# A helical minibinder on a DinB family protein

The binder covers a largely helical surface of a DinB family protein from the Bacteroidota/Chlorobiota group. This surface runs from a stretch near the target's N-terminus, across a patch of tyrosines and histidines, to its C-terminal helix and nearby loops. The 83-residue minibinder meets it with two helices and a short tail. All structures and effects on binding described here come from computation, not experiment.

Target sequence: MLIPKPALHSVPPYYVHYINLIPETDLITAFNNSTANTLALISSIHSTKENHAYSPNKWTIKQVFNHIIDTERILAYRAFRFSRKDATALAPFNENDYATNDNSNTKTLANLITEYTTVRASTHSLYSHITTDMLNFEGNANNLTVTAQSIGWFIIGHNTHHCNVLQERYLV

Starting binder: SEEEELEIELKILLKIATELNKILKKFEKELDEIENNGKPSPSGFSAAELKVLIKIIYEILDVLFEQISKVMEELEKYNDHFQ

Predicted structure:
């Protein structure tokens, strides 16, 4: 089953920017390419740069990559609950608080690659056999109407965005 | 500051887009009720008027989404982990 992008006027407006970063037209294909592209990028980073930040107030490369992982855990959790027709209003999370309180400083990029791969495998399995009814259920996150379909595309767009930030600002 | 002005602009654009999405869903439901259930529009519009309004809202949303993306790109210059 192909899982196309949602209609852009049916998602939270701020998702639109991120979904538009994705050239693929099927979600599973997009997940596979996102995984391959992210691993290729992160594996190319020399270990001497893993704690690099291009400015004193910016995240390190490890913190950016850990943020990709943390965000996917939260979004996949929301997609999972909505796929079960759970109408519970789900709370937002504060990205900066998560980055401030993470343990990415105790990890290498190799450790984070393993964690990313594990989290992505879980997300991928969630969507590989998901039904249309599970995809289309309208859940509530941060007082916005959100579907598992829109979340899947947003996970990839958010991942792509931060990979672009790494390439354009950190690895120049 | 320029960053604070961009943040305010983004909040306003997102709010406008969110309210237009709500109006769009309302009009699409009313159009469906007219065409499939023979019920008059609570907003007082004909099916033909609703079709025009829906089309206009799609066009406005497209413009808003482009502007939202531009503001988000500008904000990224100040904050890489914006989002």
């Amino acid at each position: 089953m192909l899982i196309p992008k949602p209609a852009l006027h049916s998602v939270p407006p701020y998702y639109v920017h991120y979904i538009n970063l994705i050239p693929e037209t099927d979600l599973i294909t997009a997940f596979n390419n996102s995984t391959a592209n992210t691993l290729a990028l992160i594996s190319s980073i020399h270990s001497t740069k893993e704690n690099h930040a291009y400015s004193p107030n910016k995240w390190t490369i490890k913190q950016v990559f850990n943020h990709i992982i943390d965000t996917e855990r939260i979004l996949a959790y929301r997609a999972f609950r909505f796929s079960r027709k759970d109408a519970t209003a789900l709370a937002p999370f504060n990205e900066n608080d998560y980055a401030t309180n993470d343990n990415s400083n105790t990890k290498t990029l190799a450790n984070l690659i393993t964690e990313y791969t594990t989290v992505r495998a879980s997300t991928h399995s969630l969507y590989s056999h998901i039904t249309t009814d599970m995809l289309n259920f309208e859940g509530n996150a941060n007082n916005l109407t959100v579907t598992a379909q829109s979340i899947g595309w947003f996970i990839i767009g958010h991942n792509t965005h931060h990979c672009n930030v790494l390439q354009e600002r950190y690895l120049v | 500051s320029e960053e604070e002005e961009l943040e305010i602009e983004l909040k306003i654009l997102l709010k406008i887009a969110t309210e237009l999405n709500k109006i769009l869903k309302k009009f699409e439901k009313e159009l469906d009720e007219i065409e499939n259930n023979g019920k008059p529009s609570p907003s007082g519009f004909s099916a033909a008027e609703l079709k025009v309004l829906i089309k206009i809202i799609y066009e406005i949303l497209d413009v808003l989404f482009e502007q939202i993306s531009k503001v988000m790109e500008e904000l990224e210059k100040y904050n890489d982990h914006f989002q």

Each mutant is made from the best design so far and compared with it. Edits come in groups, so an outcome belongs to the whole group. Edited residues are always the binder's.

## The two helices

The first mutant changes Leu14 to Met and Ala17 to Leu, and computed binding goes down sharply. Both original residues rest on target Pro13, and Leu14 also touches target Tyr14. The mutant has no reliable pose, so crowding at the proline is only a possible explanation.

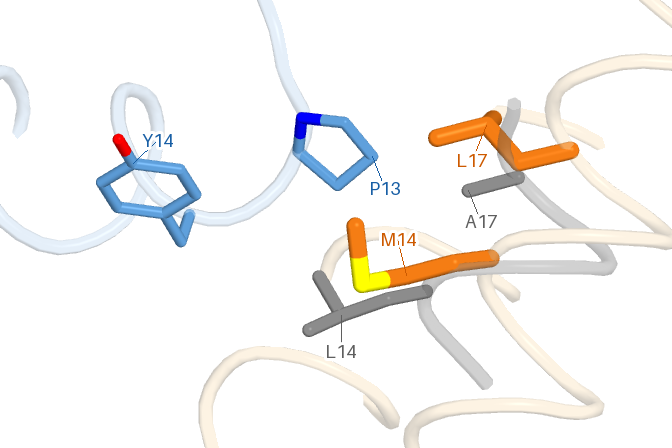
Leu14 to Met and Ala17 to Leu near target Pro13 and Tyr14, with old side chains gray, new ones orange and target residues blue. These views use one predicted model apiece and draw its polar contacts as dashes; the description keeps to bonds found in a majority of the models.

Combining Ile16 to Lys, Glu28 to Gln and Tyr78 to Ile is computed to be unfavorable. Positions 16 and 28 make no lasting target contact in either form. Position 78 loses its backbone hydrogen bond to target Lys58, and binder Ser69 and Glu73 stop packing against target His17, although hydrogen bonds form elsewhere. No single cause stands out.

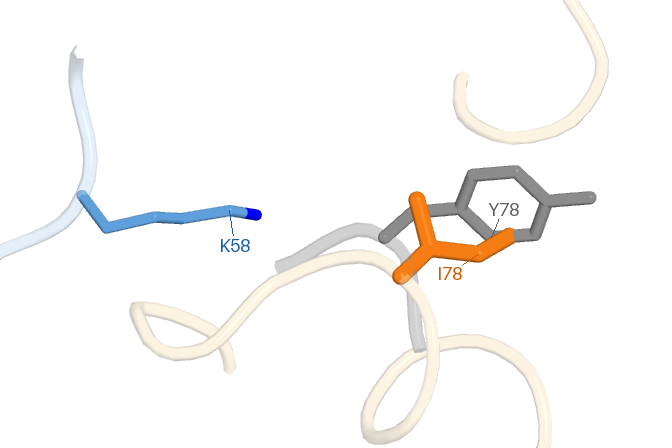
Tyr78 to Ile beside target Lys58.

Leu14 to Phe with Ser69 to Thr is predicted to be severely damaging. Ser69, on the second helix, normally lies against target His17 and hydrogen-bonds to it. Both edits add bulk at contact sites, but the model cannot place this mutant dependably enough to show a clash.

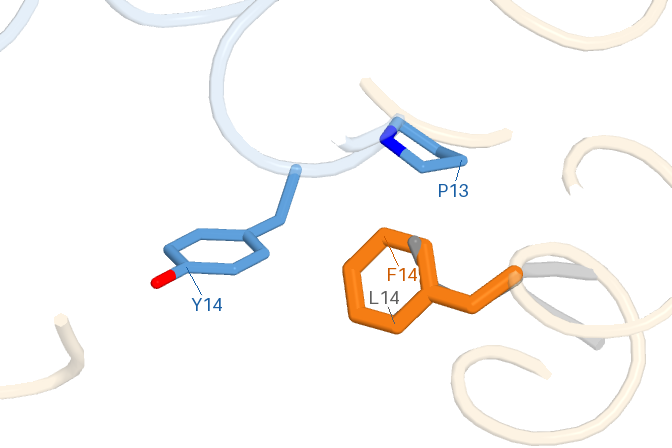
Leu14 to Phe near target Pro13 and Tyr14.

When Leu14 to Phe accompanies Phe65 to Leu, the modelled interaction gets much weaker. Phe14 still reaches target Pro13 and Tyr14. The original ring at 65 spans target Leu8, His9, Pro13 and Val16, whereas leucine misses His9, and binder Ser69 no longer packs against target His17. Thinner coverage of this mostly nonpolar patch may contribute.

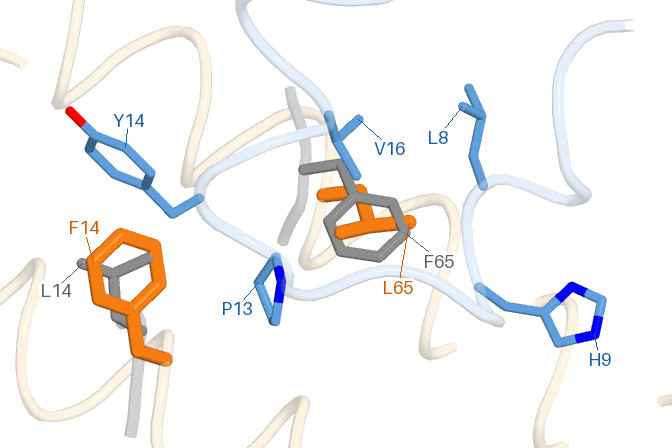
Phe65 to Leu and Leu14 to Phe with target Leu8, His9, Pro13, Tyr14 and Val16.

Phe65 to Pro with Glu76 to Gln is predicted to be strongly deleterious. No credible pose remains, so the fate of Glu76's hydrogen bond to target His161 is unknown. Proline removes the broad ring and a backbone hydrogen-bond donor, and probably disturbs the second helix.

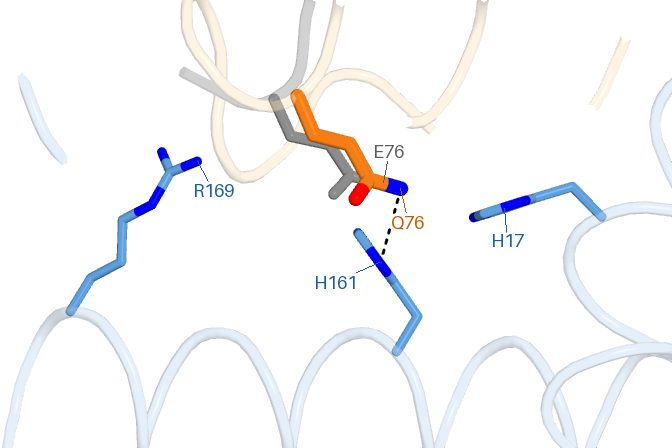
Glu76 to Gln near target His17, His161 and Arg169.

With Met72 to Ile and Glu76 to Thr, computed binding goes up, and this mutant becomes the best design so far. Isoleucine keeps methionine's contacts with target Tyr14, His17 and Tyr18. Threonine gives up the hydrogen bond to target His161 but still lies against it. In the tail, binder Phe82 gains packing with target Tyr14 and a backbone hydrogen bond to His161. The shorter, less flexible side chains may let the tail settle against the target.

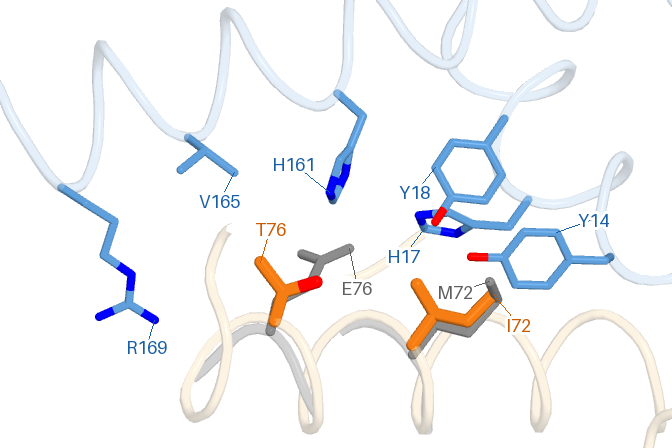
Met72 to Ile and Glu76 to Thr among target Tyr14, His17, Tyr18, His161, Val165 and Arg169.

Leu14 to Gly with Ala17 to Lys is computed to be highly unfavorable. The resulting pose is too uncertain to read. Glycine strips away the side chain that covered target Pro13 and Tyr14 and tends to loosen helices, while lysine brings length and charge to a nonpolar contact. Either could be responsible.

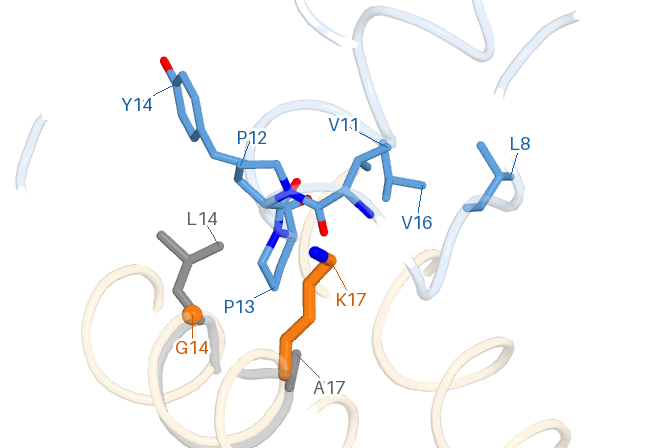
Leu14 to Gly and Ala17 to Lys, laid onto the earlier design's pose, near target Leu8, Val11, Pro12, Pro13, Tyr14 and Val16.

## The tail and the region around target His9

Tyr58 to Lys with Gln83 to His is predicted to be advantageous, and both edits are carried forward. Binder Lys58 keeps tyrosine's packing against target His9 and adds a hydrogen bond involving the backbone. At the tail's tip, glutamine already touched target Glu95 and His158. Histidine also reaches His67 and His162, and trades a hydrogen bond to His158 for one to Glu95. A compact ring that can donate and accept hydrogen bonds plausibly suits this polar cluster.

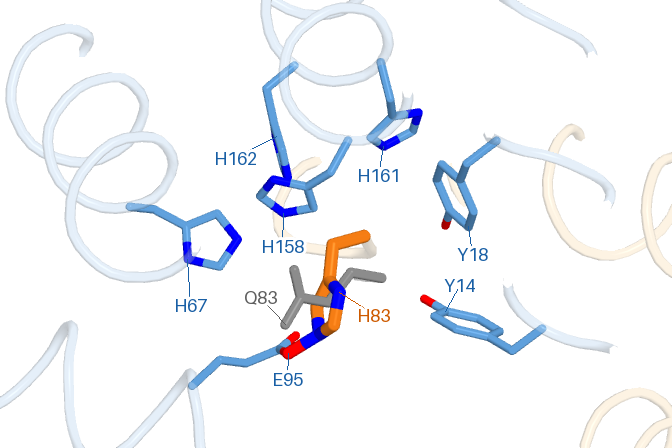
Gln83 to His among target Tyr14, Tyr18, His67, Glu95, His158, His161 and His162.

After Asp62 to Asn and His81 to Pro, the modelled interaction gets weaker. Asparagine preserves the hydrogen bond to target His9. Proline still touches target Trp59 but loses histidine's hydrogen bond to its backbone and the contact with target Lys58. Binder Ile72, Thr76 and Asp80 each lose a contact too, suggesting that the tail and the end of the helix shift.

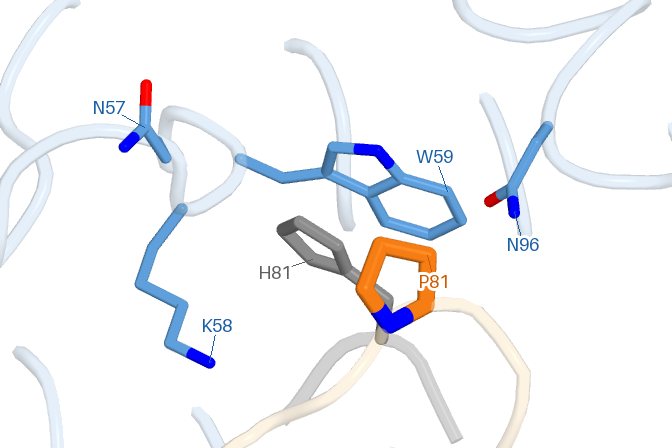
His81 to Pro near target Asn57, Lys58, Trp59 and Asn96.

The next mutant, Lys15 to Ala, Asn21 to Gln and Lys77 to Ala, is predicted to be beneficial and becomes the best design so far. Asn21 hydrogen-bonded to the backbone of target His9. The longer glutamine bonds to the backbones of both His9 and Val11, and lies against His9 and Pro13. Position 15 stays clear of the target, and 77 keeps its backbone bond to target Arg169, while a few tail contacts disappear. Glutamine's reach is a likely contributor, though the alanines may also steady the helices.

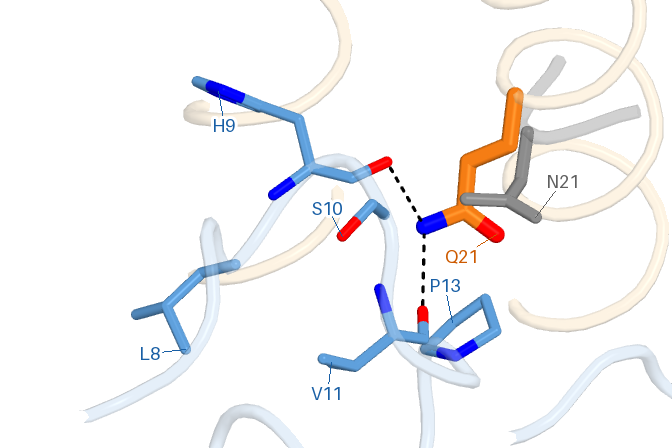
Asn21 to Gln beside target Leu8, His9, Ser10, Val11 and Pro13.

Lys25 to Arg with His81 to Asp is predicted to be neutral, and neither edit is kept. Arginine exchanges lysine's salt bridge to target Glu138 for contact with Thr145. Aspartate stays against target Trp59 and adds a hydrogen bond to its backbone. The gains and losses may cancel, or each may be small.

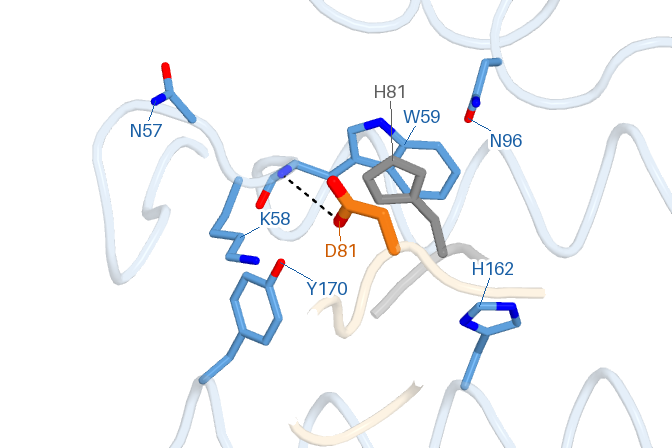
His81 to Asp near target Asn57, Lys58, Trp59, Asn96, His162 and Tyr170.

Computed binding goes down steeply with Leu61 to Arg and Asp80 to Ala. Arginine only grazes target His9, where leucine packed, and binder Lys58 and Asp62 lose their hold on that histidine. Alanine abandons aspartate's hydrogen bond to target Tyr54, its packing with Tyr54 and Val165, and its salt bridge to Arg169. Two separate regions are disturbed at once.

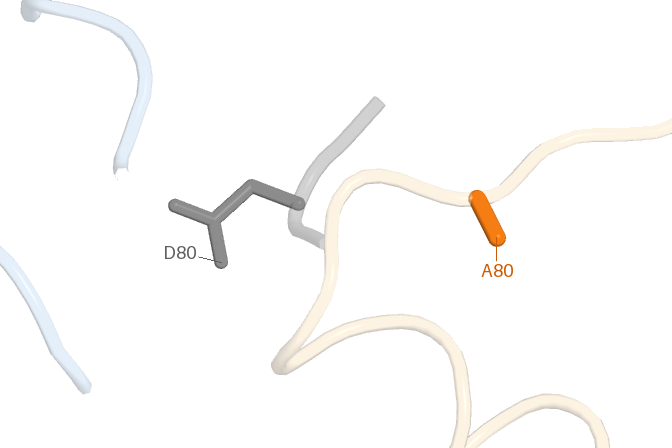
Asp80 to Ala, with the old binder laid onto the new pose and no target residue near enough to draw.

Asp32 to Ser with Asp80 to Pro is predicted to be tolerated, without an improvement, so the design stays unchanged. Position 32 lies off the interface. Proline gives up the salt bridge but keeps packing against target Tyr54 and Val165 and gains a backbone hydrogen bond to His161. Binder His81 also finds new partners. The charge at 80 therefore seems dispensable when other contacts hold the tail.

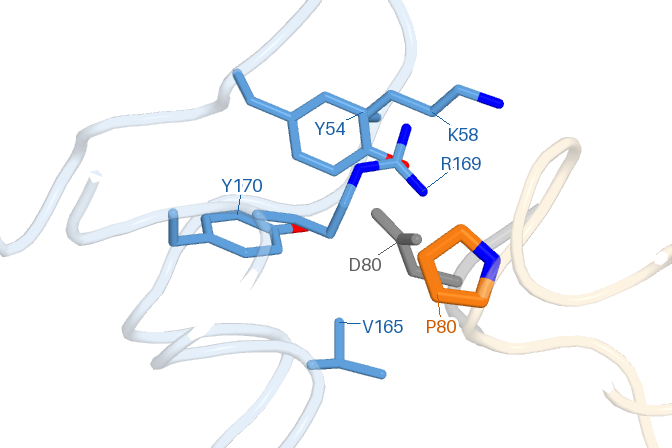
Asp80 to Pro with target Tyr54, Lys58, Val165, Arg169 and Tyr170.

Together, Ala17 to Met, Glu73 to Thr and His83 to Tyr are predicted to be very damaging. Methionine still touches target Pro13, but binder Phe65 no longer does, and Thr73 scarcely reaches target His17. In the best design so far, His83 hydrogen-bonds to target Tyr14, His67 and His158. Tyrosine loses the two histidines and meets Phe93 instead, perhaps because it is too long for the cluster.

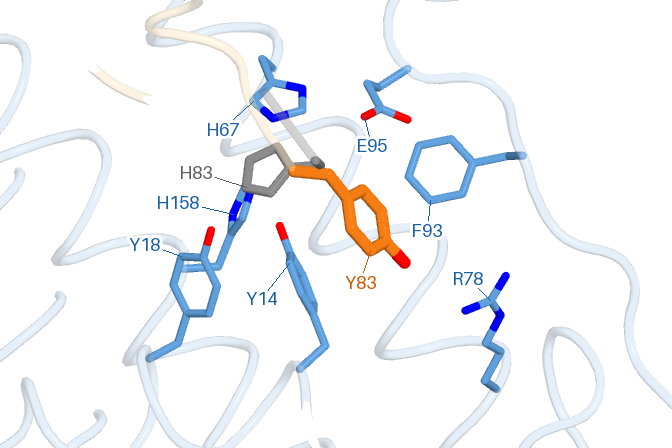
His83 to Tyr among target Tyr14, Tyr18, His67, Arg78, Phe93, Glu95 and His158.

## The rim and the contacts around target Pro13

Lys25 to Arg with Tyr78 to Ile leaves computed binding about the same, and is not adopted. Arginine again lacks the salt bridge, merely brushing target Ser10 and Glu138. Ile78 keeps the backbone bond to target Lys58, so that bond does not require tyrosine.

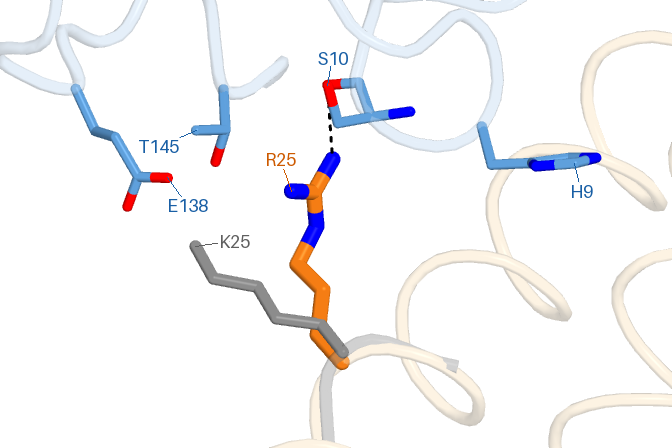
Lys25 to Arg near target His9, Ser10, Glu138 and Thr145.

Asp32 to Ser with His81 to Asp is likewise predicted to be neutral and is set aside. Ser32 stays away from the target. Asp81 again adds a hydrogen bond to the backbone of target Trp59, a reminder that an extra bond need not bring a net gain.

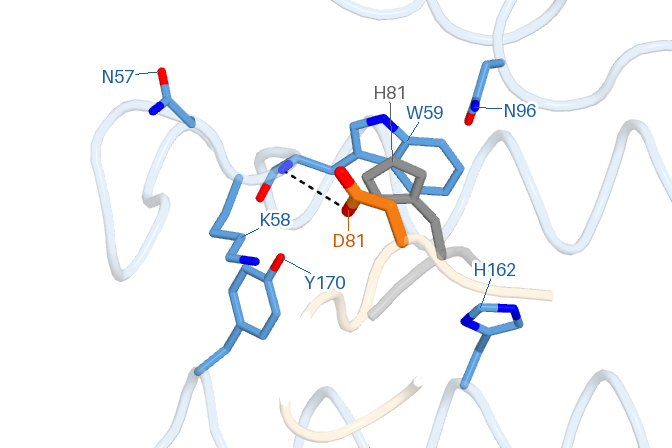
His81 to Asp beside target Asn57, Lys58, Trp59, Asn96, His162 and Tyr170.

With Leu14 to Trp and Gln21 to Glu, the modelled interaction gets far weaker. No trustworthy pose emerges. Tryptophan may overfill the space at target Pro13 and Tyr14, and glutamate, unlike glutamine, cannot donate side-chain hydrogen bonds to the target's backbone carbonyls.

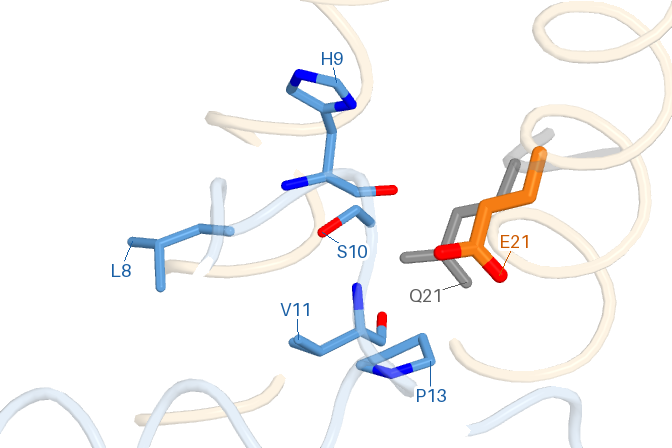
Gln21 to Glu near target Leu8, His9, Ser10, Val11 and Pro13.

Leu14 to Phe, Ala77 to Ile and Tyr78 to Phe are together computed to be unfavorable. All three positions keep their contacts, but binder Ile72 loses target Tyr14. The larger ring at 14 may disturb packing around that shared tyrosine, though the contacts do not settle the cause.

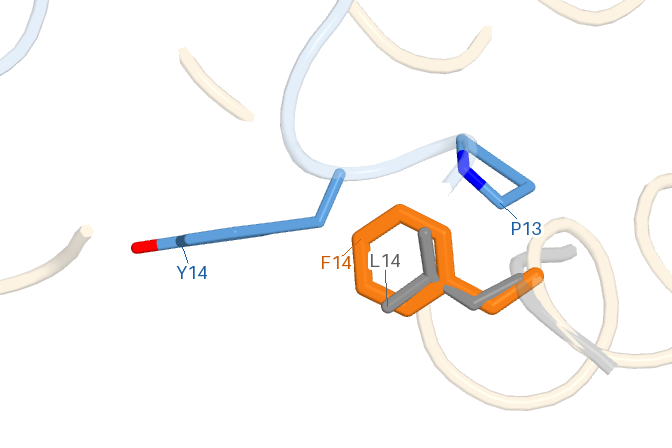
Leu14 to Phe against target Pro13 and Tyr14.

## What this surface wants from a binder

The best design overall carries seven edits: Lys15 to Ala, Asn21 to Gln, Tyr58 to Lys, Met72 to Ile, Glu76 to Thr, Lys77 to Ala and Gln83 to His. Its predicted binding is far stronger than the starting binder's, and its interface is modelled with confidence.

Final binder: SEEEELEIELKILLAIATELQKILKKFEKELDEIENNGKPSPSGFSAAELKVLIKIIKEILDVLFEQISKVIEELTAYNDHFH

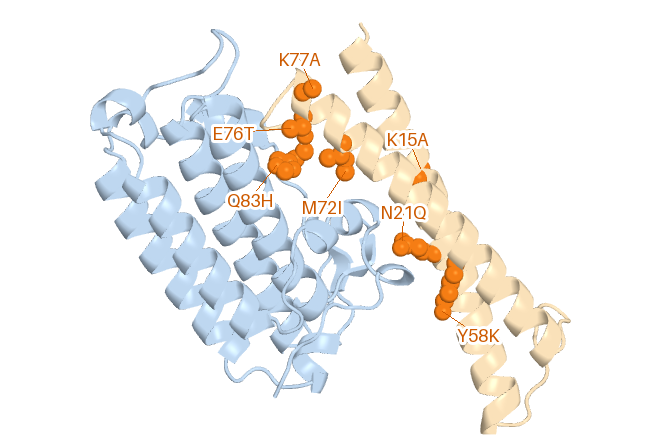
The whole final complex, with the target pale blue, the binder pale orange and side chains that differ from the start as orange spheres.

Around target Pro13, the predictions favor a close nonpolar fit: leucine at binder position 14, a small alanine at 17 and a broad phenylalanine at 65. Every mutant altering one of these lowers computed binding, though none does so with a single edit. Near target His9, they favor a long, neutral hydrogen-bond donor such as Gln21, with Lys58, Leu61 and Asp62 gathered around the histidine.

Further along, the favored design sets Ser69 and Glu73 against target His17, a compact Ile72 among the aromatic rings and a short Thr76 against target His161. The tail does best in the models with position 80 covering target Tyr54 and Val165 and a histidine at 83 in the polar cluster. Positions 25, 32, 78 and 81 accept some substitutions, and neither salt bridge appears essential.

The predictions argue against extra bulk at 14 and 17, glycine or proline in the helical contact face, new charges at 21 or 61, and a larger ring at the tail's tip.